The target is the copper chaperone PCu(A)C from Pseudomonadota, and the starting design is a helical minibinder of 94 residues. All structures and binding outcomes here come from computation, and none has been measured.

Target sequence: MHKTAFLFRFVTSICLAGWLGIAHAEVKMTDAWVRASNPGQSVGAAYVTLSSTQEVTLVYVETERAGSVEMHSMTMENGIMKMRSMEELTVPAGKPVKLAPGGLHLMLFELPTPFKTGEQVKFRLCFKDKQGKITDQFVTMPVKAAP

Starting design: SVREDVIAQIKELIEELDKLLAKVKALRAANSGSKKLVKKYKKIERSIQWVQDLFQDLIDVVKESDDDAYIKEILFVAKNASKEFKKKIAKKLQ

Backbone model:
């Protein structure tokens, strides 16, 4: 009785560890939205909060609703505004990266049609881990009027 | 209100950039036979679009703020950025 109960618990622990070893951490994407377009706007913006248990780097973003997507940062230092295009965006382990108005955002170029409130926009985000492995994740973002 | 006035003025800056963008697009079309000039004008057009996105982002920040001093600072920065940017573009178009 005692020895058979021990073997069962040991086998259960091995199976759980094996399943955890196969499960890959995904980047969590929260607070995702696309800014509604004004008539005549040639560019758009999208926002999302990215979090991951492991360090990853966002290296590429696309959507069918735009010709291209760029990662941008905006800061204001001593009354001087700086905007920078970024080739990639690091998501540190355990530290969320917030893309929001006045900071980091996705800039969308060449919009074939305006973004109307209530639409859904699908994005493909490509992440690179520390081993250089690239994986794709998809997110659908609601179009919202700016708050 | 201060908020409404600042938003209206930043929208005017965006409209001025729309006119500049239209002018540069017309220059690109008029020079379509030169690969060098087409590339130059496309780069200028993209830079104008970057500044328009920046100003739209500032409108969104203004809408969320309750601090009139901060809102006025945003307008001051936007006006200065527009002035310096237009000066740089005018130089490049010569």
């Amino acid at each position: 009785m005692h020895k058979t109960a021990f073997l069962f618990r040991f086998v259960t622990s091995i199976c759980l560890a094996g399943w955890l070893g196969i499960a890959h951490a995904e980047v969590k994407m929260t607070d995702a939205w696309v800014r509604a377009s004004n008539p005549g706007q040639s560019v758009g913006a999208a926002y999302v909060t990215l979090s991951s248990t492991q360090e990853v780097t966002l290296v590429y973003v696309e959507t069918e609703r735009a010709g291209s997507v760029e990662m941008h940062s905006m800061t204001m230092e001593n009354g001087i505004m700086k905007m920078r295009s970024m080739e990639e965006l690091t998501v540190p382990a355990g530290k969320p990266v917030k893309l929001a108005p006045g900071g980091l955002h996705l800039m969308l170029f060449e919009l074939p049609t305006p973004f109307k409130t209530g639409e859904q926009v699908k994005f493909r985000l490509c992440f690179k881990d520390k081993q250089g492995k690239i994986t794709d994740q998809f997110v659908t973002m609601p179009v919202k009027a700016a708050p | 209100s201060v908020r409404e006035d600042v938003i209206a003025q930043i929208k005017e800056l965006i409209e001025e950039l729309d006119k500049l963008l239209a002018k540069v697009k017309a220059l690109r079309a008029a020079n379509s036979g030169s690969k060098k000039l087409v590339k130059k004008y496309k780069k200028i057009e993209r830079s104008i679009q970057w500044v328009q996105d920046l100003f739209q982002d500032l409108i969104d920040v203004v809408k969320e703020s309750d601090d009139d001093a901060y809102i006025k600072e945003i307008l001051f920065v936007a006006k200065n950025a527009s002035k310096e940017f237009k000066k740089k573009i005018a130089k490049k178009l010569q």

The binder lays helix 2 across the target's strands and neighboring loops. Binder D53, D57 and D60 form salt bridges with target R35, while binder R46 pairs with target E70. Binder W50 rests on target H72, S85, M107 and F109. Binder L54 and L58, joined by V77 from helix 3, meet a patch of target methionines: M74, M76, M81 and M83.

Each mutant is made from, and compared with, the best design so far, called the parent.

Problem 1. Binder Q56, in helix 2, lies against target R35. What does Q56D do?

Solution. The mutant ranks worse and is set aside. Its placement on the target is uncertain, so contacts cannot explain the loss. Putting an acid near an arginine does not guarantee a gain.

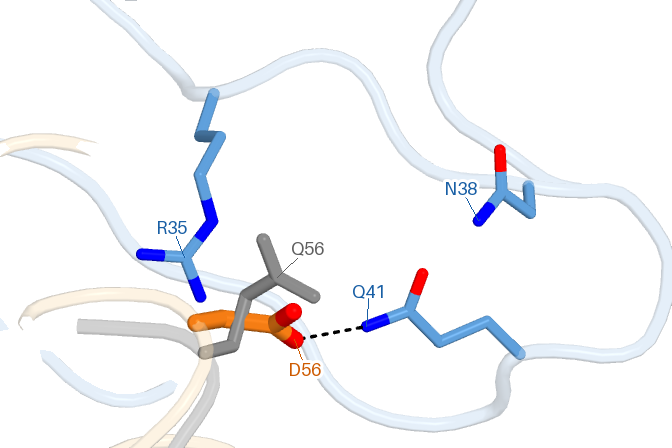
Q56D near target R35, N38 and Q41, with the old side chain gray, the new one orange and target residues blue. Dashes in these pictures mark polar contacts in a single prediction; some don't hold up in repeat predictions, and the text doesn't count them.

Problem 2. Binder W50 covers target H72, S85, M107 and F109. How does W50D fare?

Solution. Predicted affinity falls, and no reliable bound arrangement emerges. A small, charged side chain is probably a poor substitute for a ring on this largely nonpolar surface.

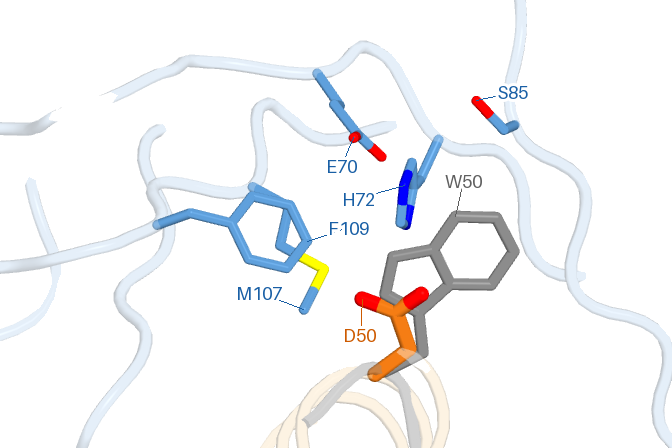
W50D overlaid on the parent's pose, beside target H72, S85, M107 and F109.

Problem 3. Binder W50 sits on that same surface, and Q56 on target R35. What happens with W50Y and Q56L together?

Solution. This mutant ranks far better and becomes the parent. Y50 hydrogen-bonds to target H72 and touches H72, M83, M107 and F109, while L56 keeps target R35 and reaches P147. Binder Q49 also gains hydrogen bonds to the target backbone at G40 and S42. Tyrosine's hydroxyl and leucine's nonpolar surface may both help, but this comparison cannot divide the credit.

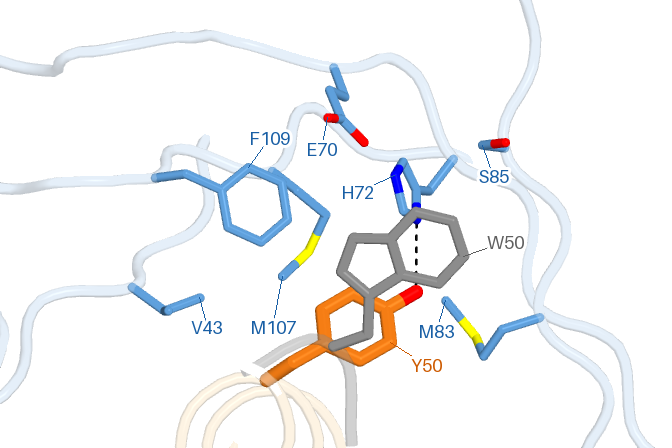
W50Y among target H72, M83, M107 and F109.

Problem 4. Binder E73, in helix 3, has no lasting contact with the target. Does E73Y matter?

Solution. The mutant comes out ahead in the prediction, and the edit is carried forward. Y73 lies against target G79 and hydrogen-bonds to its backbone, although binder Y70 loses target M76. Glycine leaves the loop backbone exposed, which plausibly suits a flat ring with a polar tip.

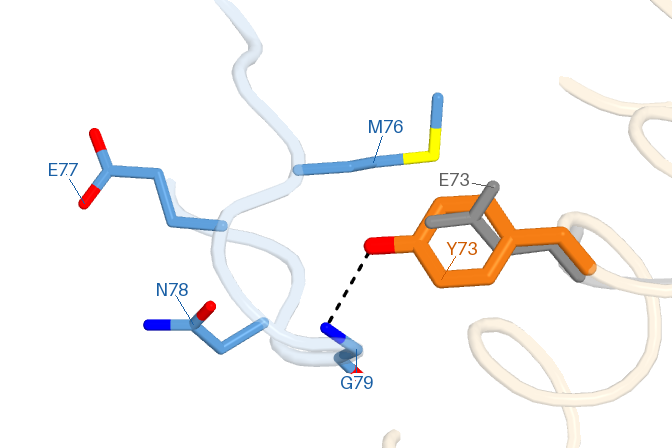
E73Y beside target M76, E77, N78 and G79.

Problem 5. Binder R46 pairs with target E70 and touches F109, and binder L58 now rests on target M74. What follows from R46K with L58F?

Solution. The pair is disfavored by the calculation. K46 keeps target F109 but loses the salt bridge. F58 spreads over target M74, M76 and M81, while binder D57 loses M74. The ring may disturb its neighbors despite its wider reach, though either edit could be responsible.

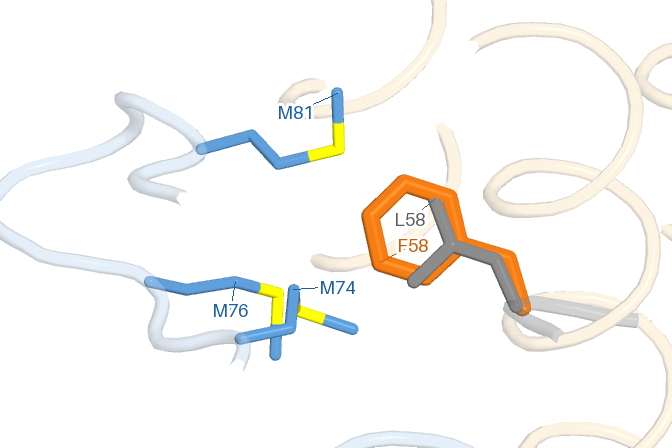
L58F with target M74, M76 and M81.

Problem 6. Binder D57 pairs with target R35, hydrogen-bonds to Y47 and the G102 backbone, and touches M74 and P101. How does D57I compare?

Solution. It is predicted to bind far more weakly. I57 finds target A45, M74 and H105, but all the polar bonds at this position vanish. This spot appears to need a carboxylate to satisfy the arginine and nearby hydrogen-bond donors together.

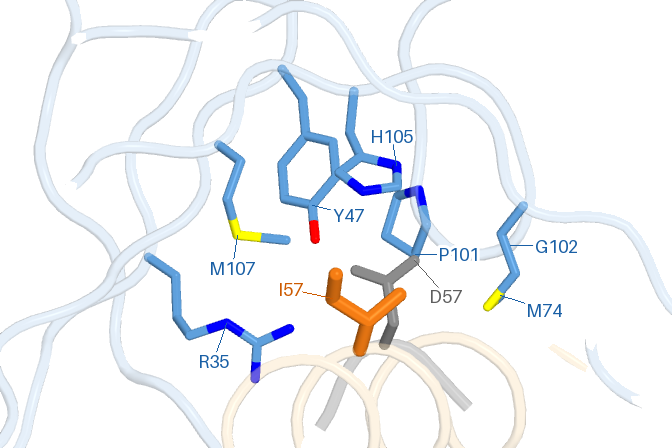
D57I amid target R35, Y47, M74, P101, G102 and H105.

Problem 7. Binder L58 touches target M74, and binder D60 pairs with target R35 while lying against P101 and P147. What is the effect of L58Y plus D60R?

Solution. Predicted affinity falls steeply, and the binder cannot be placed with confidence. Repulsion between R60 and target R35 is a reasonable suspect, but crowding by Y58 could also contribute.

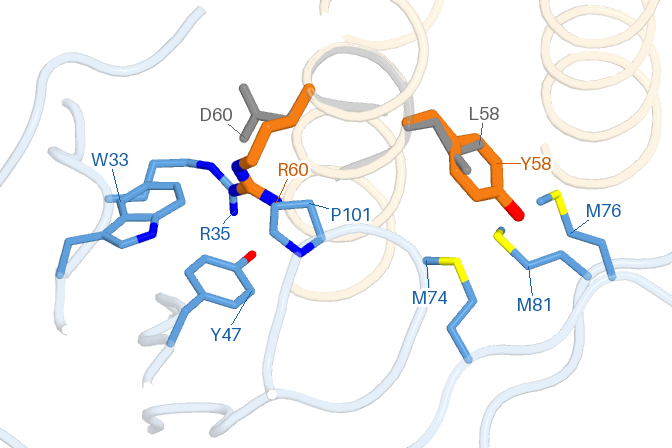
L58Y and D60R overlaid on the parent's pose, near target R35, M74, M81 and P101.

Problem 8. Binder K25, in helix 1, only grazes target G40. What does reversing its charge with K25E do?

Solution. The ranking hardly moves, and the parent stays. E25 makes no persistent target contact, so charge probably counts for little at this fringe position.

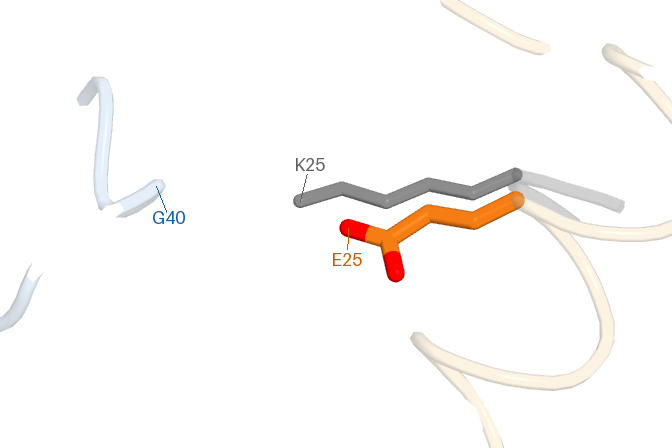
K25E near target G40.

Problem 9. Binder R46 meets target E70 and F109, and binder L54 nestles against target M81 and M83. How do R46S and L54F fare together?

Solution. They come out behind in the prediction. S46 merely brushes target V43, and F54 keeps target M81 but loses M83. A rigid ring may fit the methionines less well than leucine, although the two edits are not separated here.

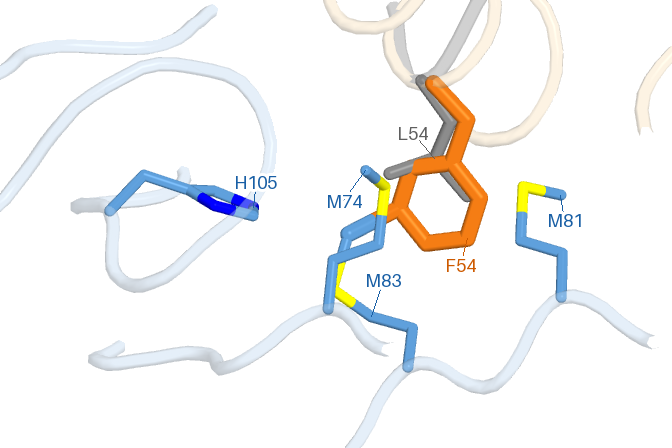
L54F beside target M74, M81, M83 and H105.

Problem 10. Binder R46 still has its salt bridge to target E70 and its contact with F109. What about R46Y alone?

Solution. Predicted affinity is about the same, so the edit is not kept. Y46 gives up both partners for target V43, and binder Y50 loses target F109. The salt bridge thus seems replaceable. That casts some suspicion on L58F and L54F in the earlier pairs, though tyrosine may compensate in ways lysine and serine cannot.

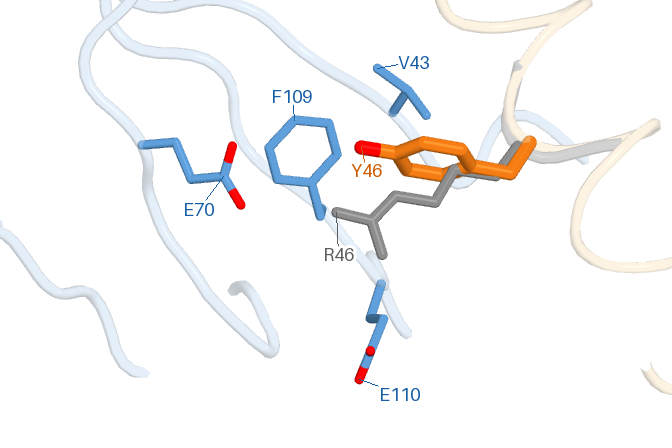
R46Y with target V43, E70 and F109.

Problem 11. In helix 3, binder F76 touches target G79, and binder V77 touches target M76, G79 and M81. Where does F76H with V77Q rank?

Solution. It ranks far worse. H76 has no stable hold on the target, while Q77 hydrogen-bonds to the target G79 backbone and keeps M81 but loses M76. Binder Q49 also loses its backbone hydrogen bonds. The new bond apparently cannot repay the lost nonpolar packing, but neither edit can be blamed alone.

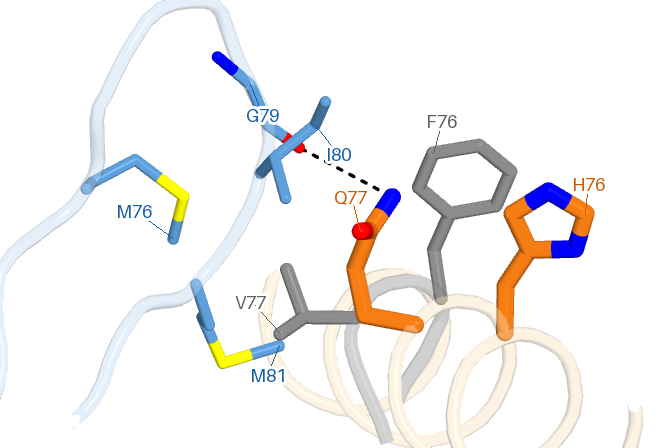
F76H and V77Q beside target M76, G79, I80 and M81.

Problem 12. Binder V61, in helix 2, lies by target P101. What does V61D bring?

Solution. The calculation strongly disfavors it and yields no trustworthy pose. A charge beside proline's nonpolar ring, and close to the binder's acidic D57 and D60, is probably costly.

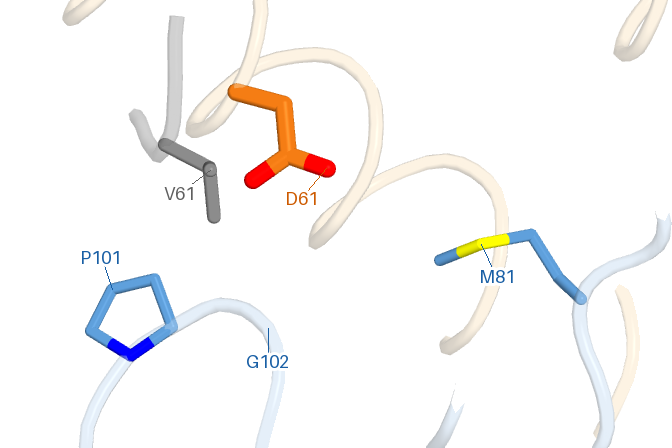
V61D near target M81, P101 and G102.

Problem 13. Binder Y50 hydrogen-bonds to target H72 and also touches M83, M107 and F109. What if Y50W restores the starting residue?

Solution. The mutant is predicted to bind far more weakly. W50 touches target H72, M83, S85 and M107 but makes no hydrogen bond. Binder Q49 loses its backbone bonds, and binder L56 loses target P147. This single edit shows that tyrosine matters in the present parent, perhaps through both its bond to H72 and the way it seats the helix.

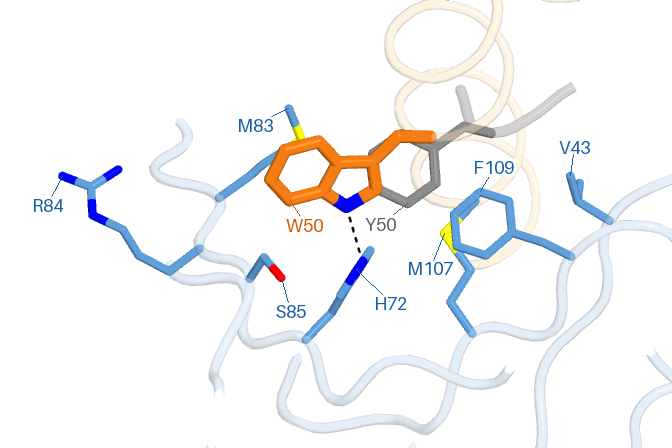
Y50W among target H72, M83, S85, M107 and F109.

Problem 14. Binder F76 rests against target G79. Does adding a hydroxyl through F76Y change the prediction?

Solution. The two designs rank about level, and F76 stays. Y76 touches the same glycine without a new hydrogen bond, suggesting that the ring supplies the contact.

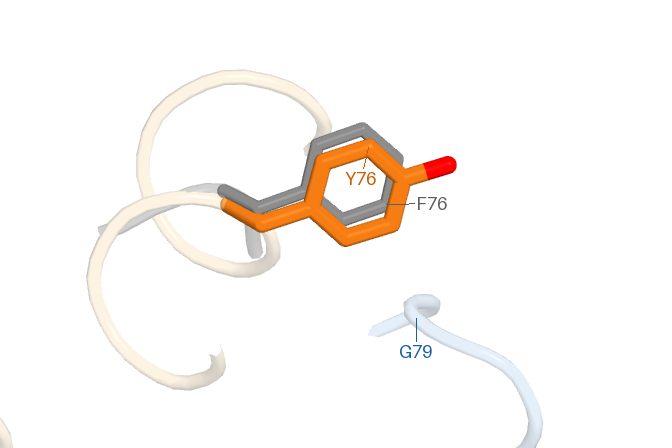
F76Y next to target G79.

Problem 15. Binder D53, in helix 2, forms a salt bridge with target R35 and touches M107. How does D53I fare?

Solution. Predicted affinity rises sharply, making this mutant the parent. I53 settles against target V43 and G44. Binder R46 now touches V43 too, binder Q49 bonds to its backbone, and binder D57 adds packing against target Y47. The nonpolar strand surface likely suits isoleucine, while D57 and D60 remain to pair with R35. The same substitution at position 57 goes the opposite way, so acids sharing a partner need separate judgment.

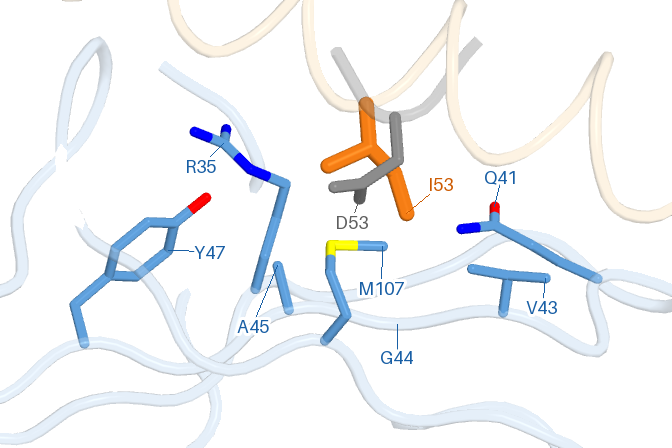
D53I with target R35, V43, G44 and M107.

Problem 16. Binder L54 now contacts target M74, M81 and M83. What comes of L54M?

Solution. Predicted binding is essentially unchanged, and leucine is retained. M54 keeps those methionines and reaches target H105. Either nonaromatic, hydrophobic side chain seems to fill the space adequately.

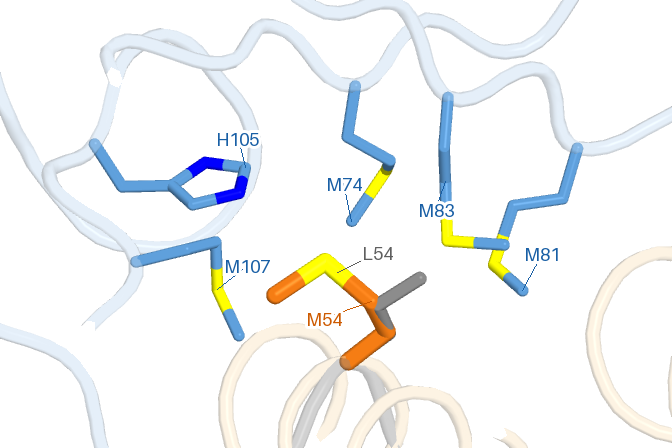
L54M amid target M74, M81, M83 and H105.

Problem 17. Binder Q49 touches target Q41 and V43, and hydrogen-bonds to the S42 side chain and the S42 and V43 backbone. What does Q49Y do?

Solution. The calculation has no clear preference, so the parent stands. Y49 keeps target Q41 and V43 and bonds to the G40 backbone instead. Its ring and new bond may offset the bonds given up.

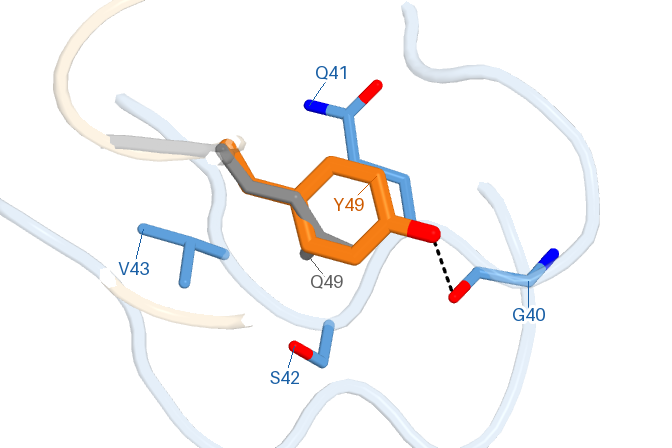
Q49Y along target G40, Q41, S42 and V43.

Problem 18. Binder Q49 has those same contacts with target Q41, S42 and V43. How does Q49W compare?

Solution. It also ranks about even and is not adopted. W49 lies along target G40 through V43 without hydrogen bonds, suggesting that broad packing can stand in for polar bonding here.

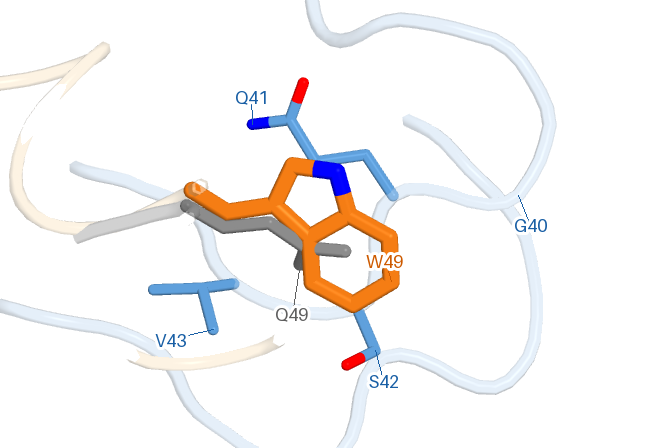
Q49W beside target G40, Q41, S42 and V43.

The best design overall is the mutant from Problem 15, which carries W50Y, D53I, Q56L and E73Y. It is predicted to bind far more tightly than the start, and its interface is modelled with confidence.

Final design: SVREDVIAQIKELIEELDKLLAKVKALRAANSGSKKLVKKYKKIERSIQYVQILFLDLIDVVKESDDDAYIKYILFVAKNASKEFKKKIAKKLQ

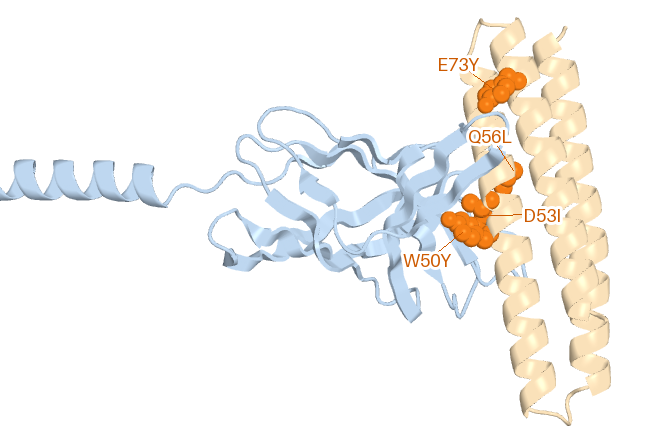
The final complex, with the target pale blue, the binder pale orange and side chains that differ from the start as orange spheres.

Against this target, the predictions favor an interface built on binder helix 2. Its best-supported features are tyrosine at 50 to bond with target H72, isoleucine at 53 to cover target V43 and G44, and aspartate at 57 to engage target R35, Y47 and the G102 backbone. Binder L56 and D60 also meet R35, though their support comes only from paired edits.

Over the target's methionines, the favored design places aliphatic side chains at binder 54, 58 and 77, with methionine also tolerated at 54. Against target G79, the predictions favor tyrosine at binder 73 and accept phenylalanine or tyrosine at 76. Binder positions 25, 46 and 49 tolerate the single edits tried.

The calculation disfavors aspartate at binder 50, 56 or 61, tryptophan at 50, and isoleucine at 57. With less certainty, since those edits come in pairs, it also argues against aromatic rings at 54 and 58, a positive charge at 60, and histidine at 76 combined with glutamine at 77.